# Designing a minibinder for a Bacteroidota acylphosphatase

The site on this Bacteroidota acylphosphatase posed a mixed chemical problem. A tryptophan and a leucine offered nonpolar surface, but they lay among arginines, a lysine and loop backbone groups that are costly to strip of water. A binder had to cover the former while leaving the latter solvated or paired. All structures and binding outcomes here were computed, and none was measured.

Target sequence: MQKGLSARISGKVQGVWFRGSTQLKARELGVTGWVKNEPDESVRLQAFGEENALERLLSWCHSGPKHARVEKVDHSYIPHEIHQDFIIVRDL

Starting binder, 79 residues: DILEFARDMVKDFIEDVEYNDPGVKELLKDFLKLIKELYEEEKSSMSKEEREKFKSLIDFLEKLGPNFDPRALRRYIRR

Co-folded model of the target and the binder:
């Protein structure tokens, strides 16, 4: 069943390559969407795909890449949206 | 396109990494390992030209290890 996931990850999660690691994990899982660093030092994402794949992505977010220290993951499920890829959103 | 994906990952790594962090060398080592693993998994799906460009990216990252300079990485990616 196709769903969407919205998540906000807090802790030592910027400066540790969280966005790139998320993109790699999403590619592995067949999940589309986006990930962004937020000004409050959190990481925010929306991901779209099979429910089981989203659950695996969410589980991974609680650990993150090796050098991250994840303190909290706030999430909600949202309606599926069609996205072509999983992208990193960057400031201009 | 696996080469463009790898280039985007390198660009994000440069932009995301805190260069004053004493752990940056270990982070670069782990990143390089991931890029090499990606190459080995996907090389059969790449053209000869794509493989050569991918290997050049790996070689560039390897030469930067102990003297990491984000400005040098940015110049490489813009090429």
């Amino acid at each position: 069943m196709q769903k969407g996931l919205s998540a906000r990850i807090s802790g030592k999660v910027q400066g540790v390559w969280f966005r790139g690691s998320t993109q790699l994990k999403a590619r592995e899982l067949g999940v589309t969407g986006w990930v962004k660093n937020e000004p409050d030092e959190s990481v925010r994402l929306q991901a779209f795909g099979e429910e089981n794949a989203l659950e695996r992505l969410l589980s991974w977010c609680h650990s993150g890449p090796k050098h991250a220290r994840v303190e909290k993951v706030d999430h909600s499920y949202i309606p599926h949206e069609i996205h072509q890829d999983f992208i990193i959103v960057r400031d201009l | 396109d696996i080469l463009e994906f790898a280039r985007d990952m390198v660009k994000d790594f440069i932009e995301d990494v805190e260069y004053n962090d004493p752990g940056v060398k270990e982070l670069l080592k782990d990143f390089l390992k991931l890029i090499k693993e990606l190459y080995e998994e996907e090389k059969s799906s790449m053209s000869k030209e794509e493989r050569e460009k991918f290997k050049s990216l790996i070689d560039f990252l390897e030469k930067l290890g102990p003297n990491f300079d984000p400005r040098a990485l940015r110049r490489y990616i813009r090429r």

A script chose the mutations, and each variant was built on and compared with the incumbent, the best design up to that point.

## F5Q and F13W

With F5Q and F13W in the binder's first helix, predicted affinity fell. F5 had rested against target Q23, L24 and R27, and F13 against target W17. The variant could not be placed reliably. Lost nonpolar surface at position 5 or crowding at 13 might have been responsible.

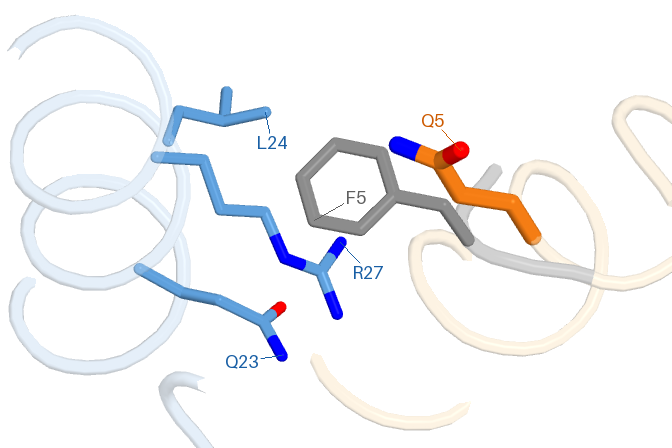
F5Q with target Q23, L24 and R27, showing the old side chain in gray, the new one in orange and target residues in blue. Each close-up shows one of several predicted models, with close polar atoms joined by dashes; the text follows the consensus of the predictions, so the two can differ.

## F13H and E26R

F13H in the first helix and E26R in the second made binding less likely, by the model. F13 had met target W17, while E26 had formed a salt bridge with target K66 and touched target H67. The new pose was uncertain, but histidine is more polar than phenylalanine, and arginine could have repelled the lysine.

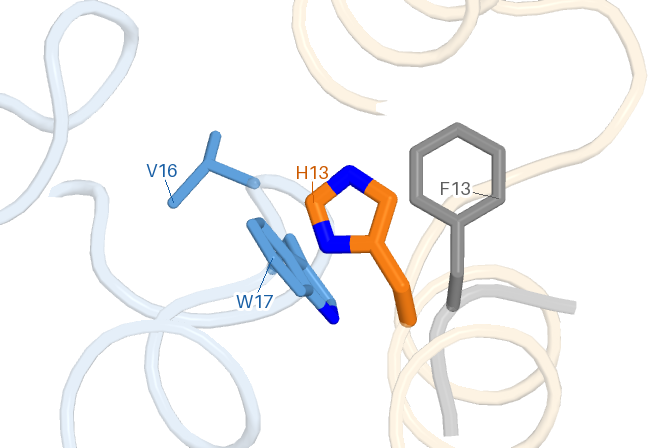
F13H laid onto the earlier design's pose, with target V16 and W17.

## M9L and F31A

Predicted affinity rose sharply with M9L in the first helix and F31A in the second, and this variant became the incumbent. L9 kept methionine's contacts with target W17 and L24, added target G20 and Q23, and made a backbone hydrogen bond to W17. A31 still touched that tryptophan despite losing its ring.

Elsewhere, binder L38 reached target L24 and binder E42 formed a salt bridge with target R27, while binder E26 and L34 lost their packing against target H67 and W17, respectively. The smaller side chain may have let the helices settle differently, though neither mutation was tested alone.

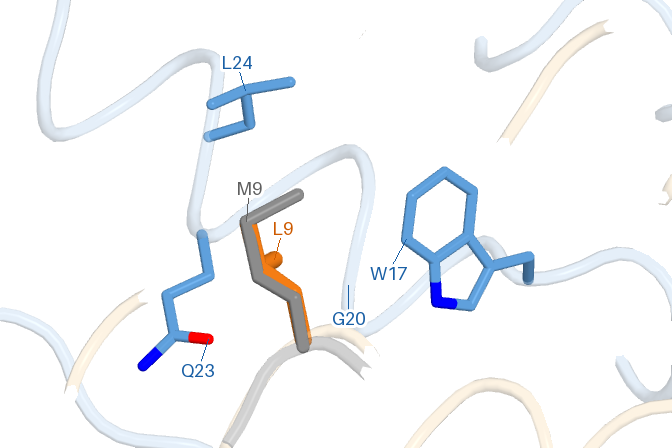
M9L with target W17, G20, Q23 and L24.

## L27M and L34Q

The second-helix pair L27M and L34Q raised predicted affinity and was carried forward. M27 lay against target V16 and H67, and Q34 against target L24, just as the leucines had. Binder L38 drew back from target L24. Flexible methionine and a polar amide may have suited the edge of the site, but the contacts did not explain the gain.

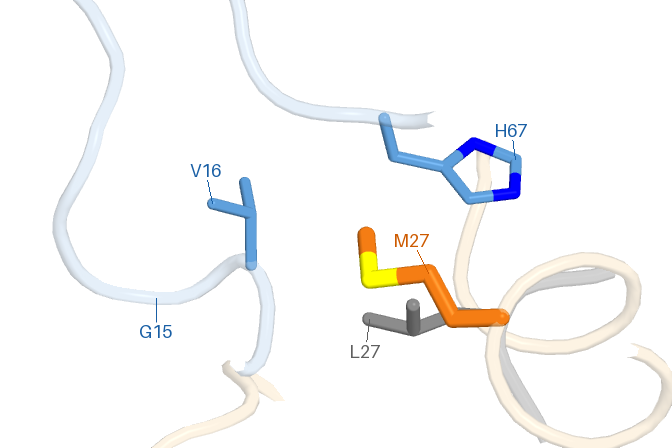
L27M with target G15, V16 and H67.

## E15Q, D16L, A31L and E42M

Combining E15Q and D16L in the first helix with A31L and E42M in the second made binding far less likely, by the model. D16 had hydrogen-bonded to the backbone of target G15, V16 and W17 and to target N37, and had paired with target R19. E15 and E42 had paired with target R90 and R27, respectively.

No dependable pose emerged. All these carboxylates were removed while position 31 grew beside target W17, so the cause could not be singled out.

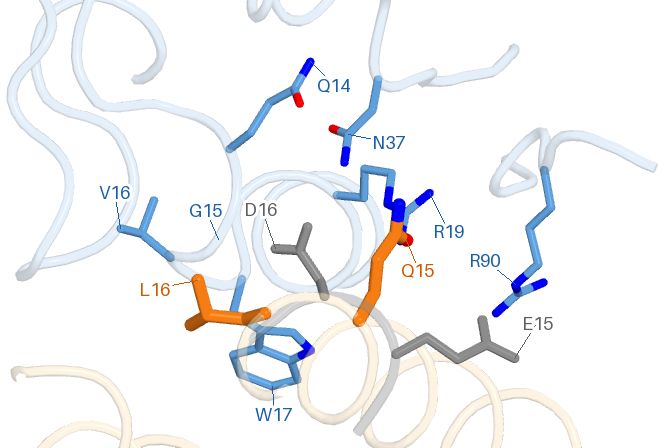
D16L and E15Q laid onto the earlier design's pose, with target residues including G15, W17, R19, N37 and R90.

## F5E, F13M, D16Q and A31V

Predicted affinity dropped steeply with F5E, F13M and D16Q in the first helix and A31V in the second, and the placement became unreliable. The variant gave up the rings that had covered target L24 and W17 and added bulk beside the latter. Glutamine at 16 could still hydrogen-bond in principle, but lacked the charge that had complemented target R19.

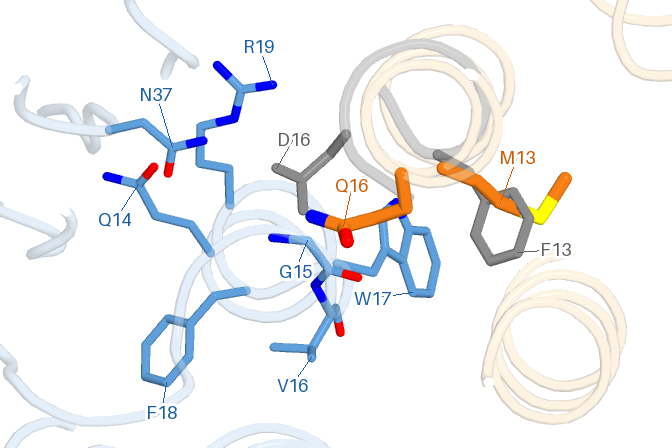
D16Q and F13M laid onto the earlier design's pose, with target residues including G15, V16, W17 and R19.

## D12E and E41R

D12E in the first helix and E41R in the second left predicted affinity about level, so the incumbent stayed. The longer E12 kept aspartate's contacts with target R19 and I88 and added a salt bridge to target R90, but lost the hydrogen bond to the target G20 backbone. R41 grazed target L24 and E28, and binder D21 lost its salt bridge to target K12. Gains and losses may have cancelled.

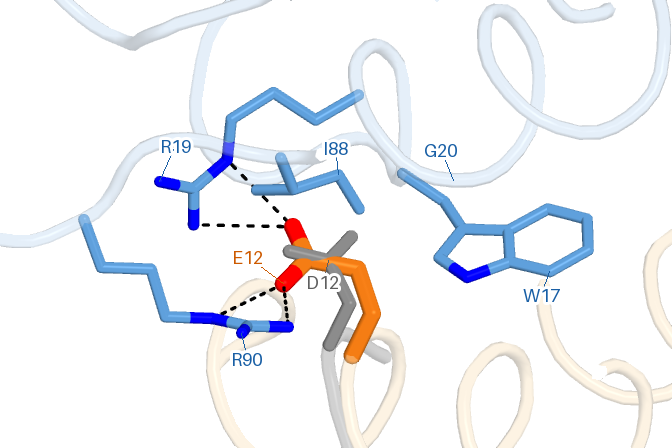
D12E with target W17, R19, G20, I88 and R90.

## G23L and E41R

With G23L in the loop after the first helix and E41R in the second helix, binding was about as likely as before, by the model. Leucine only brushed target H67, as glycine had, and R41 just reached target L24. Neither added much interface, and binder D21 again parted from target K12.

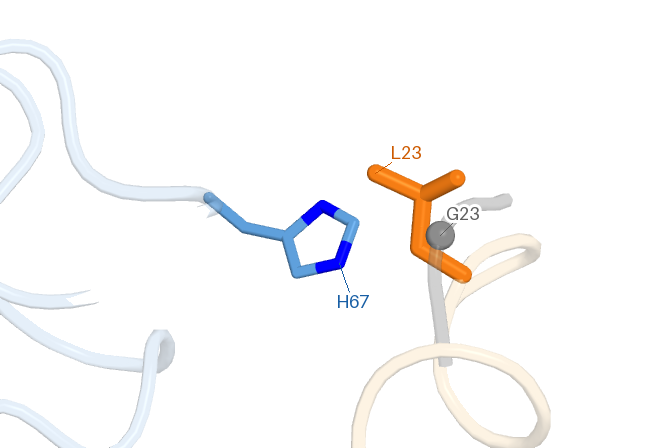
G23L with target H67.

## K11R, F13M, V17A and L38I

A large fall in predicted affinity followed K11R and F13M in the first helix, V17A in the adjoining loop and L38I in the second helix. K11R preserved a positive charge that had sat near target R90, and V17 and L38 had made only glancing contacts. Losing F13's ring against target W17 was a plausible cause, but the pose was too uncertain to check.

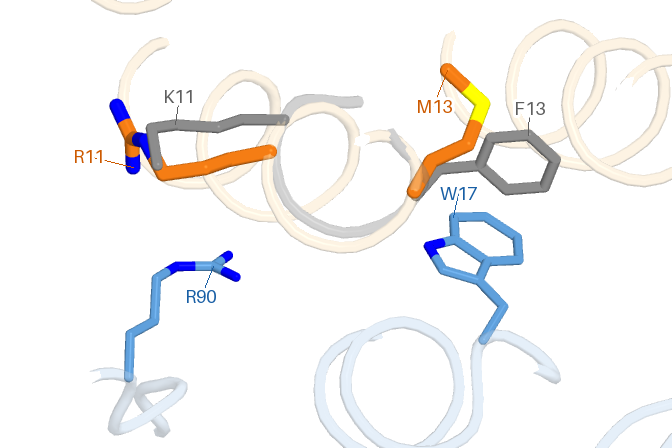
K11R and F13M with target W17 and R90.

## D12E and E50D

Pairing D12E with the third-helix mutation E50D lowered predicted affinity. E12 again bridged target R19 and R90 in place of bonding to target G20, and also touched target W17. Position 50 had no lasting target contact in either form. Binder D16 lost its hydrogen bond to target N37 and binder D21 its salt bridge to target K12, so the polar network may have been disturbed.

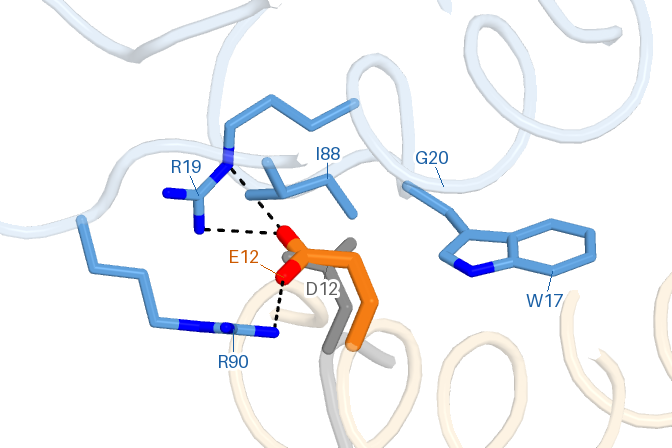
D12E with target R19 and R90, alongside W17, G20 and I88.

## D16N and E26K

D16N in the first helix and E26K in the second left the design much less likely to bind, by the model, which found no trustworthy pose. E26 had only skimmed target H67 in the incumbent. Asparagine is close to aspartate in shape, which suggested that charge mattered beside target R19 and the loop backbone. Repulsion between the new lysine and target K66 was also possible.

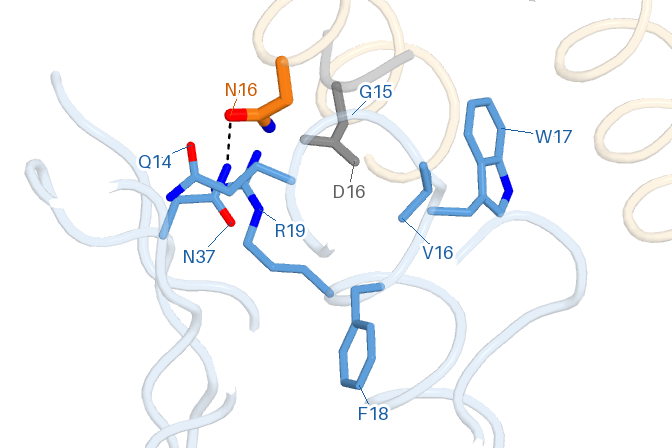
D16N with target residues including G15, V16, W17, R19 and N37.

## D12E and D30Y

Predicted affinity held roughly steady when D12E was joined by D30Y in the second helix, and neither was adopted at this point. Y30 exchanged a hydrogen bond to target H67 for packing against target W17, P65 and K66. Binder Q34 reached target W17, and binder L38 met target L24. E12 again paired with target R90 while binder D8 lost its own salt bridge there, perhaps through competition.

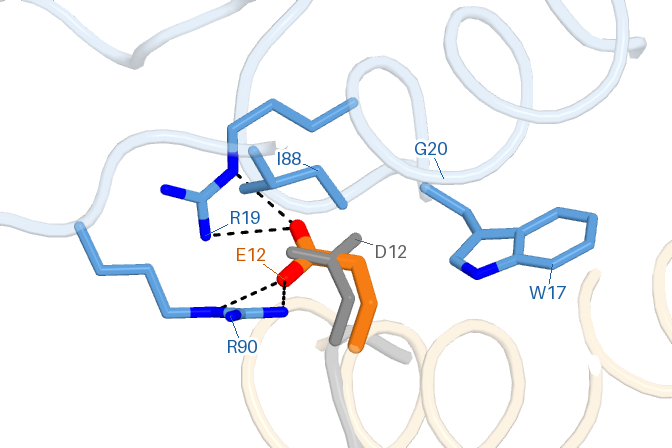
D12E with target W17, R19, G20, I88 and R90.

## D12E and V17I

D12E with the loop mutation V17I reduced the modelled likelihood of binding. E12 made its usual trade of the target G20 backbone for target R90. I17 pressed against target V16, where valine had lightly touched target G15 and W17. The larger branch may have crowded the loop beside binder D16, although the contacts gave no clear reason.

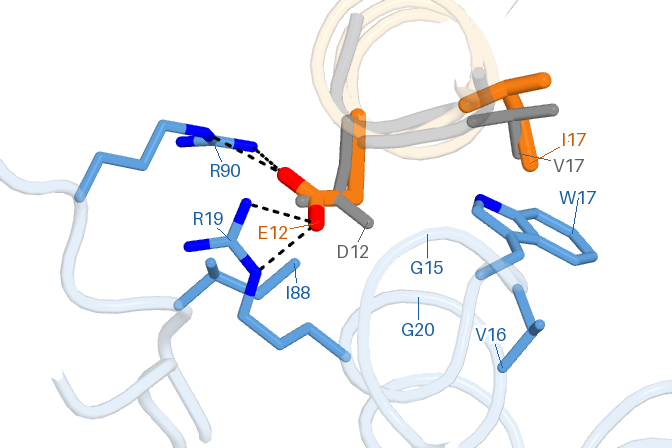
D12E and V17I with target residues including V16, W17, R19 and R90.

## G23L and D30Y

Together, G23L in the loop and D30Y in the second helix increased predicted affinity, giving a new incumbent. Y30 again lay against target W17, P65 and K66, surfaces well suited to an aromatic ring. Binder Q34 gained target W17 and binder L38 gained target L24, while the pairing of binder D21 with target K12 disappeared. L23 still only grazed target H67. Each mutation had appeared in a neutral variant with another partner, so the credit belonged to the combination.

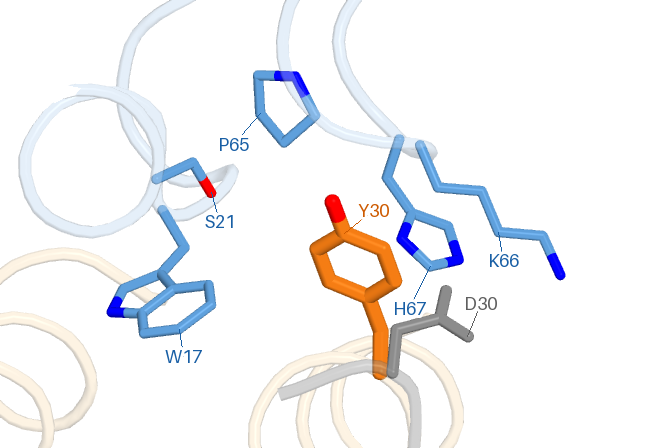
D30Y with target W17, S21, P65, K66 and H67.

## E52K and F68P

E52K in the third helix and F68P in a later loop made little difference to predicted affinity and were not kept. Neither position had a persistent target contact before or after. Binder D12 packed against target G20 and binder E26 against target H67, with no evident benefit.

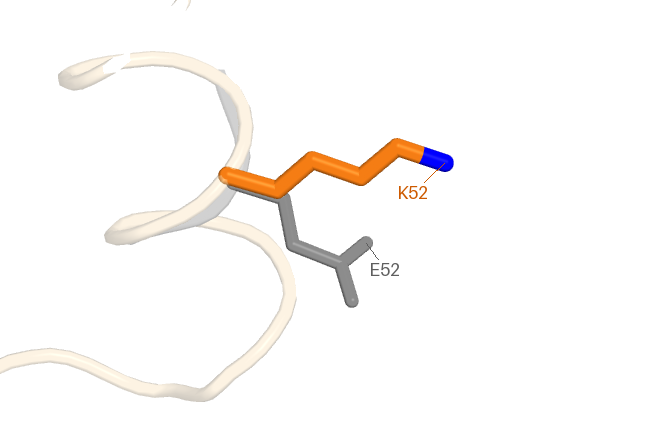
E52K, with no target residue close enough to be drawn.

## D8E, E15D, D16L and L38K

The model judged binding far less likely with D8E, E15D and D16L in the first helix and L38K in the second, and gave no credible pose. D8 had bonded to target Q23 and, like E15, paired with target R90; both replacements kept the charge but altered its reach. Leucine at 16 could not satisfy the target's loop backbone or R19, and lysine at 38 put a charge where leucine had covered target L24.

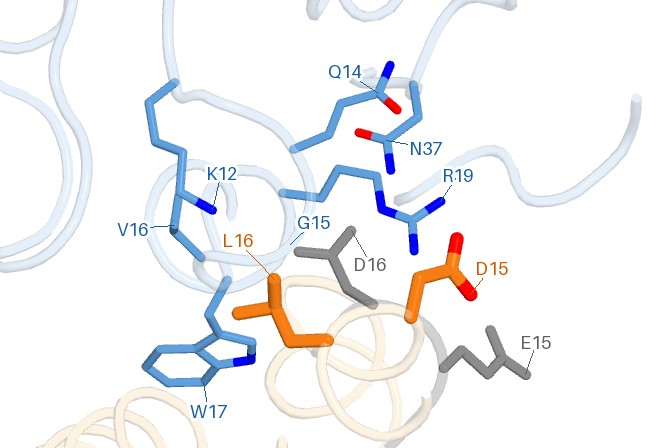
D16L and E15D laid onto the earlier design's pose, with target residues including G15, W17, R19 and N37.

## I2T, K11L, D12E and E41R

Predicted affinity rose with I2T, K11L and D12E in the first helix and E41R in the second, and all were carried forward. T2 stayed at the fringe of target R27. L11 made no stable target contact but removed a positive charge near target R90, while E12 bridged target R19 and R90. R41 lay against the oppositely charged target E28.

Binder D8 lost its hydrogen bond to target Q23 and its salt bridge to target R90, and binder L9 also left Q23. Better charge matching may have outweighed these losses, but no mutation was isolated.

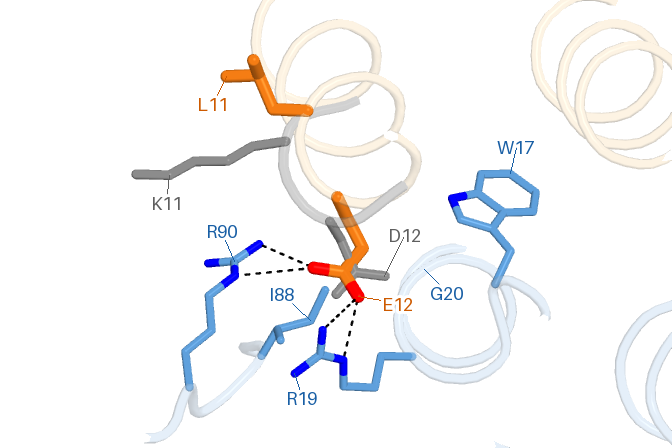
D12E and K11L with target W17, R19, G20, I88 and R90.

## T2W, E12W, D16L and Q34V

T2W, E12W and D16L in the first helix, with Q34V in the second, sent predicted affinity far down and left the pose unresolved. Both acids that had paired with target R19 became hydrophobic, probably leaving it without a partner. Position 2 grew near target R27, and position 34 shortened beside target W17 and L24.

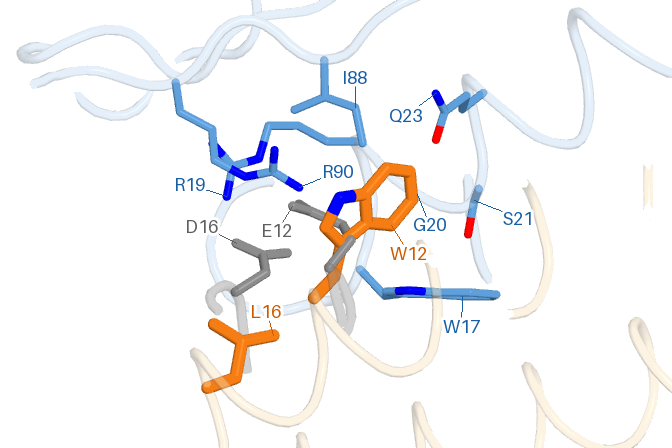
E12W and D16L laid onto the earlier design's pose, with target residues including W17, R19, I88 and R90.

## F5H and D16S

The first-helix mutations F5H and D16S caused a large fall in predicted affinity. H5 kept contact with target L24 and R27 and hydrogen-bonded to the latter, but lost target Q23. S16 only brushed target G15, W17 and R19, without aspartate's backbone hydrogen bonds or salt bridge. Binder E42 also lost its salt bridge to target R27. The small, neutral serine seemed a poor substitute, though H5 may have contributed.

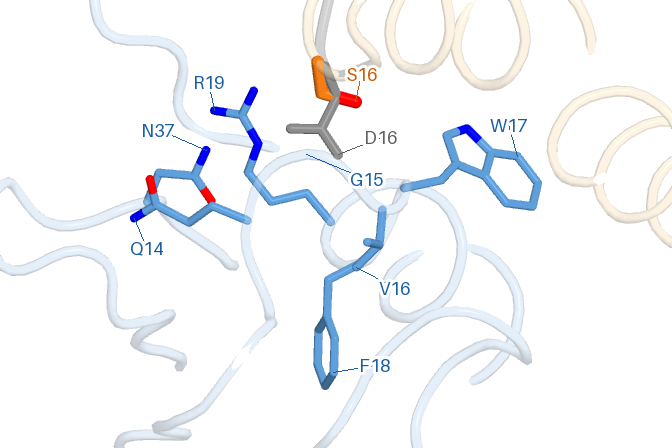
D16S with target residues including G15, V16, W17 and R19.

## The resulting design

The best design carried I2T, M9L, K11L, D12E, G23L, L27M, D30Y, F31A, L34Q and E41R. Its predicted affinity was far above the starting binder's, and its interface was modelled with confidence.

Final sequence: DTLEFARDLVLEFIEDVEYNDPLVKEMLKYALKQIKELYEREKSSMSKEEREKFKSLIDFLEKLGPNFDPRALRRYIRR

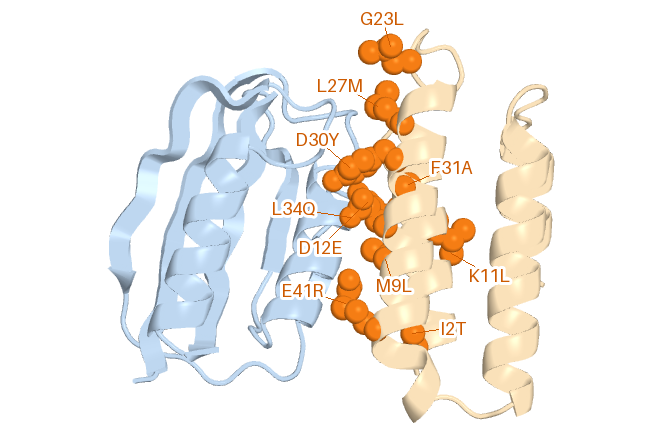
The whole final complex, with the target in pale blue, the binder in pale orange and side chains that differ from the start as orange spheres.

## What this target wanted from a binder

The predictions favored aspartate at binder position 16, where it hydrogen-bonded to the backbone of target G15 and W17 and paired with target R19. Every variant replacing it fared far worse, although each carried other mutations. They also favored an acid at 12, with glutamate's longer reach accompanying a gain in only one combination. Binder E42 and R41 complemented target R27 and E28, respectively.

The favored designs surrounded target W17 with binder L9, F13, Y30, Q34 and a small A31. Binder F5, L9, Q34 and L38 covered target L24, while the flexible, nonpolar M27 met target V16 and H67.

On the evidence of combined mutations, the predictions argued against neutralizing position 16, replacing either F5 or F13, enlarging A31, or placing a positive charge at 26 near target K66.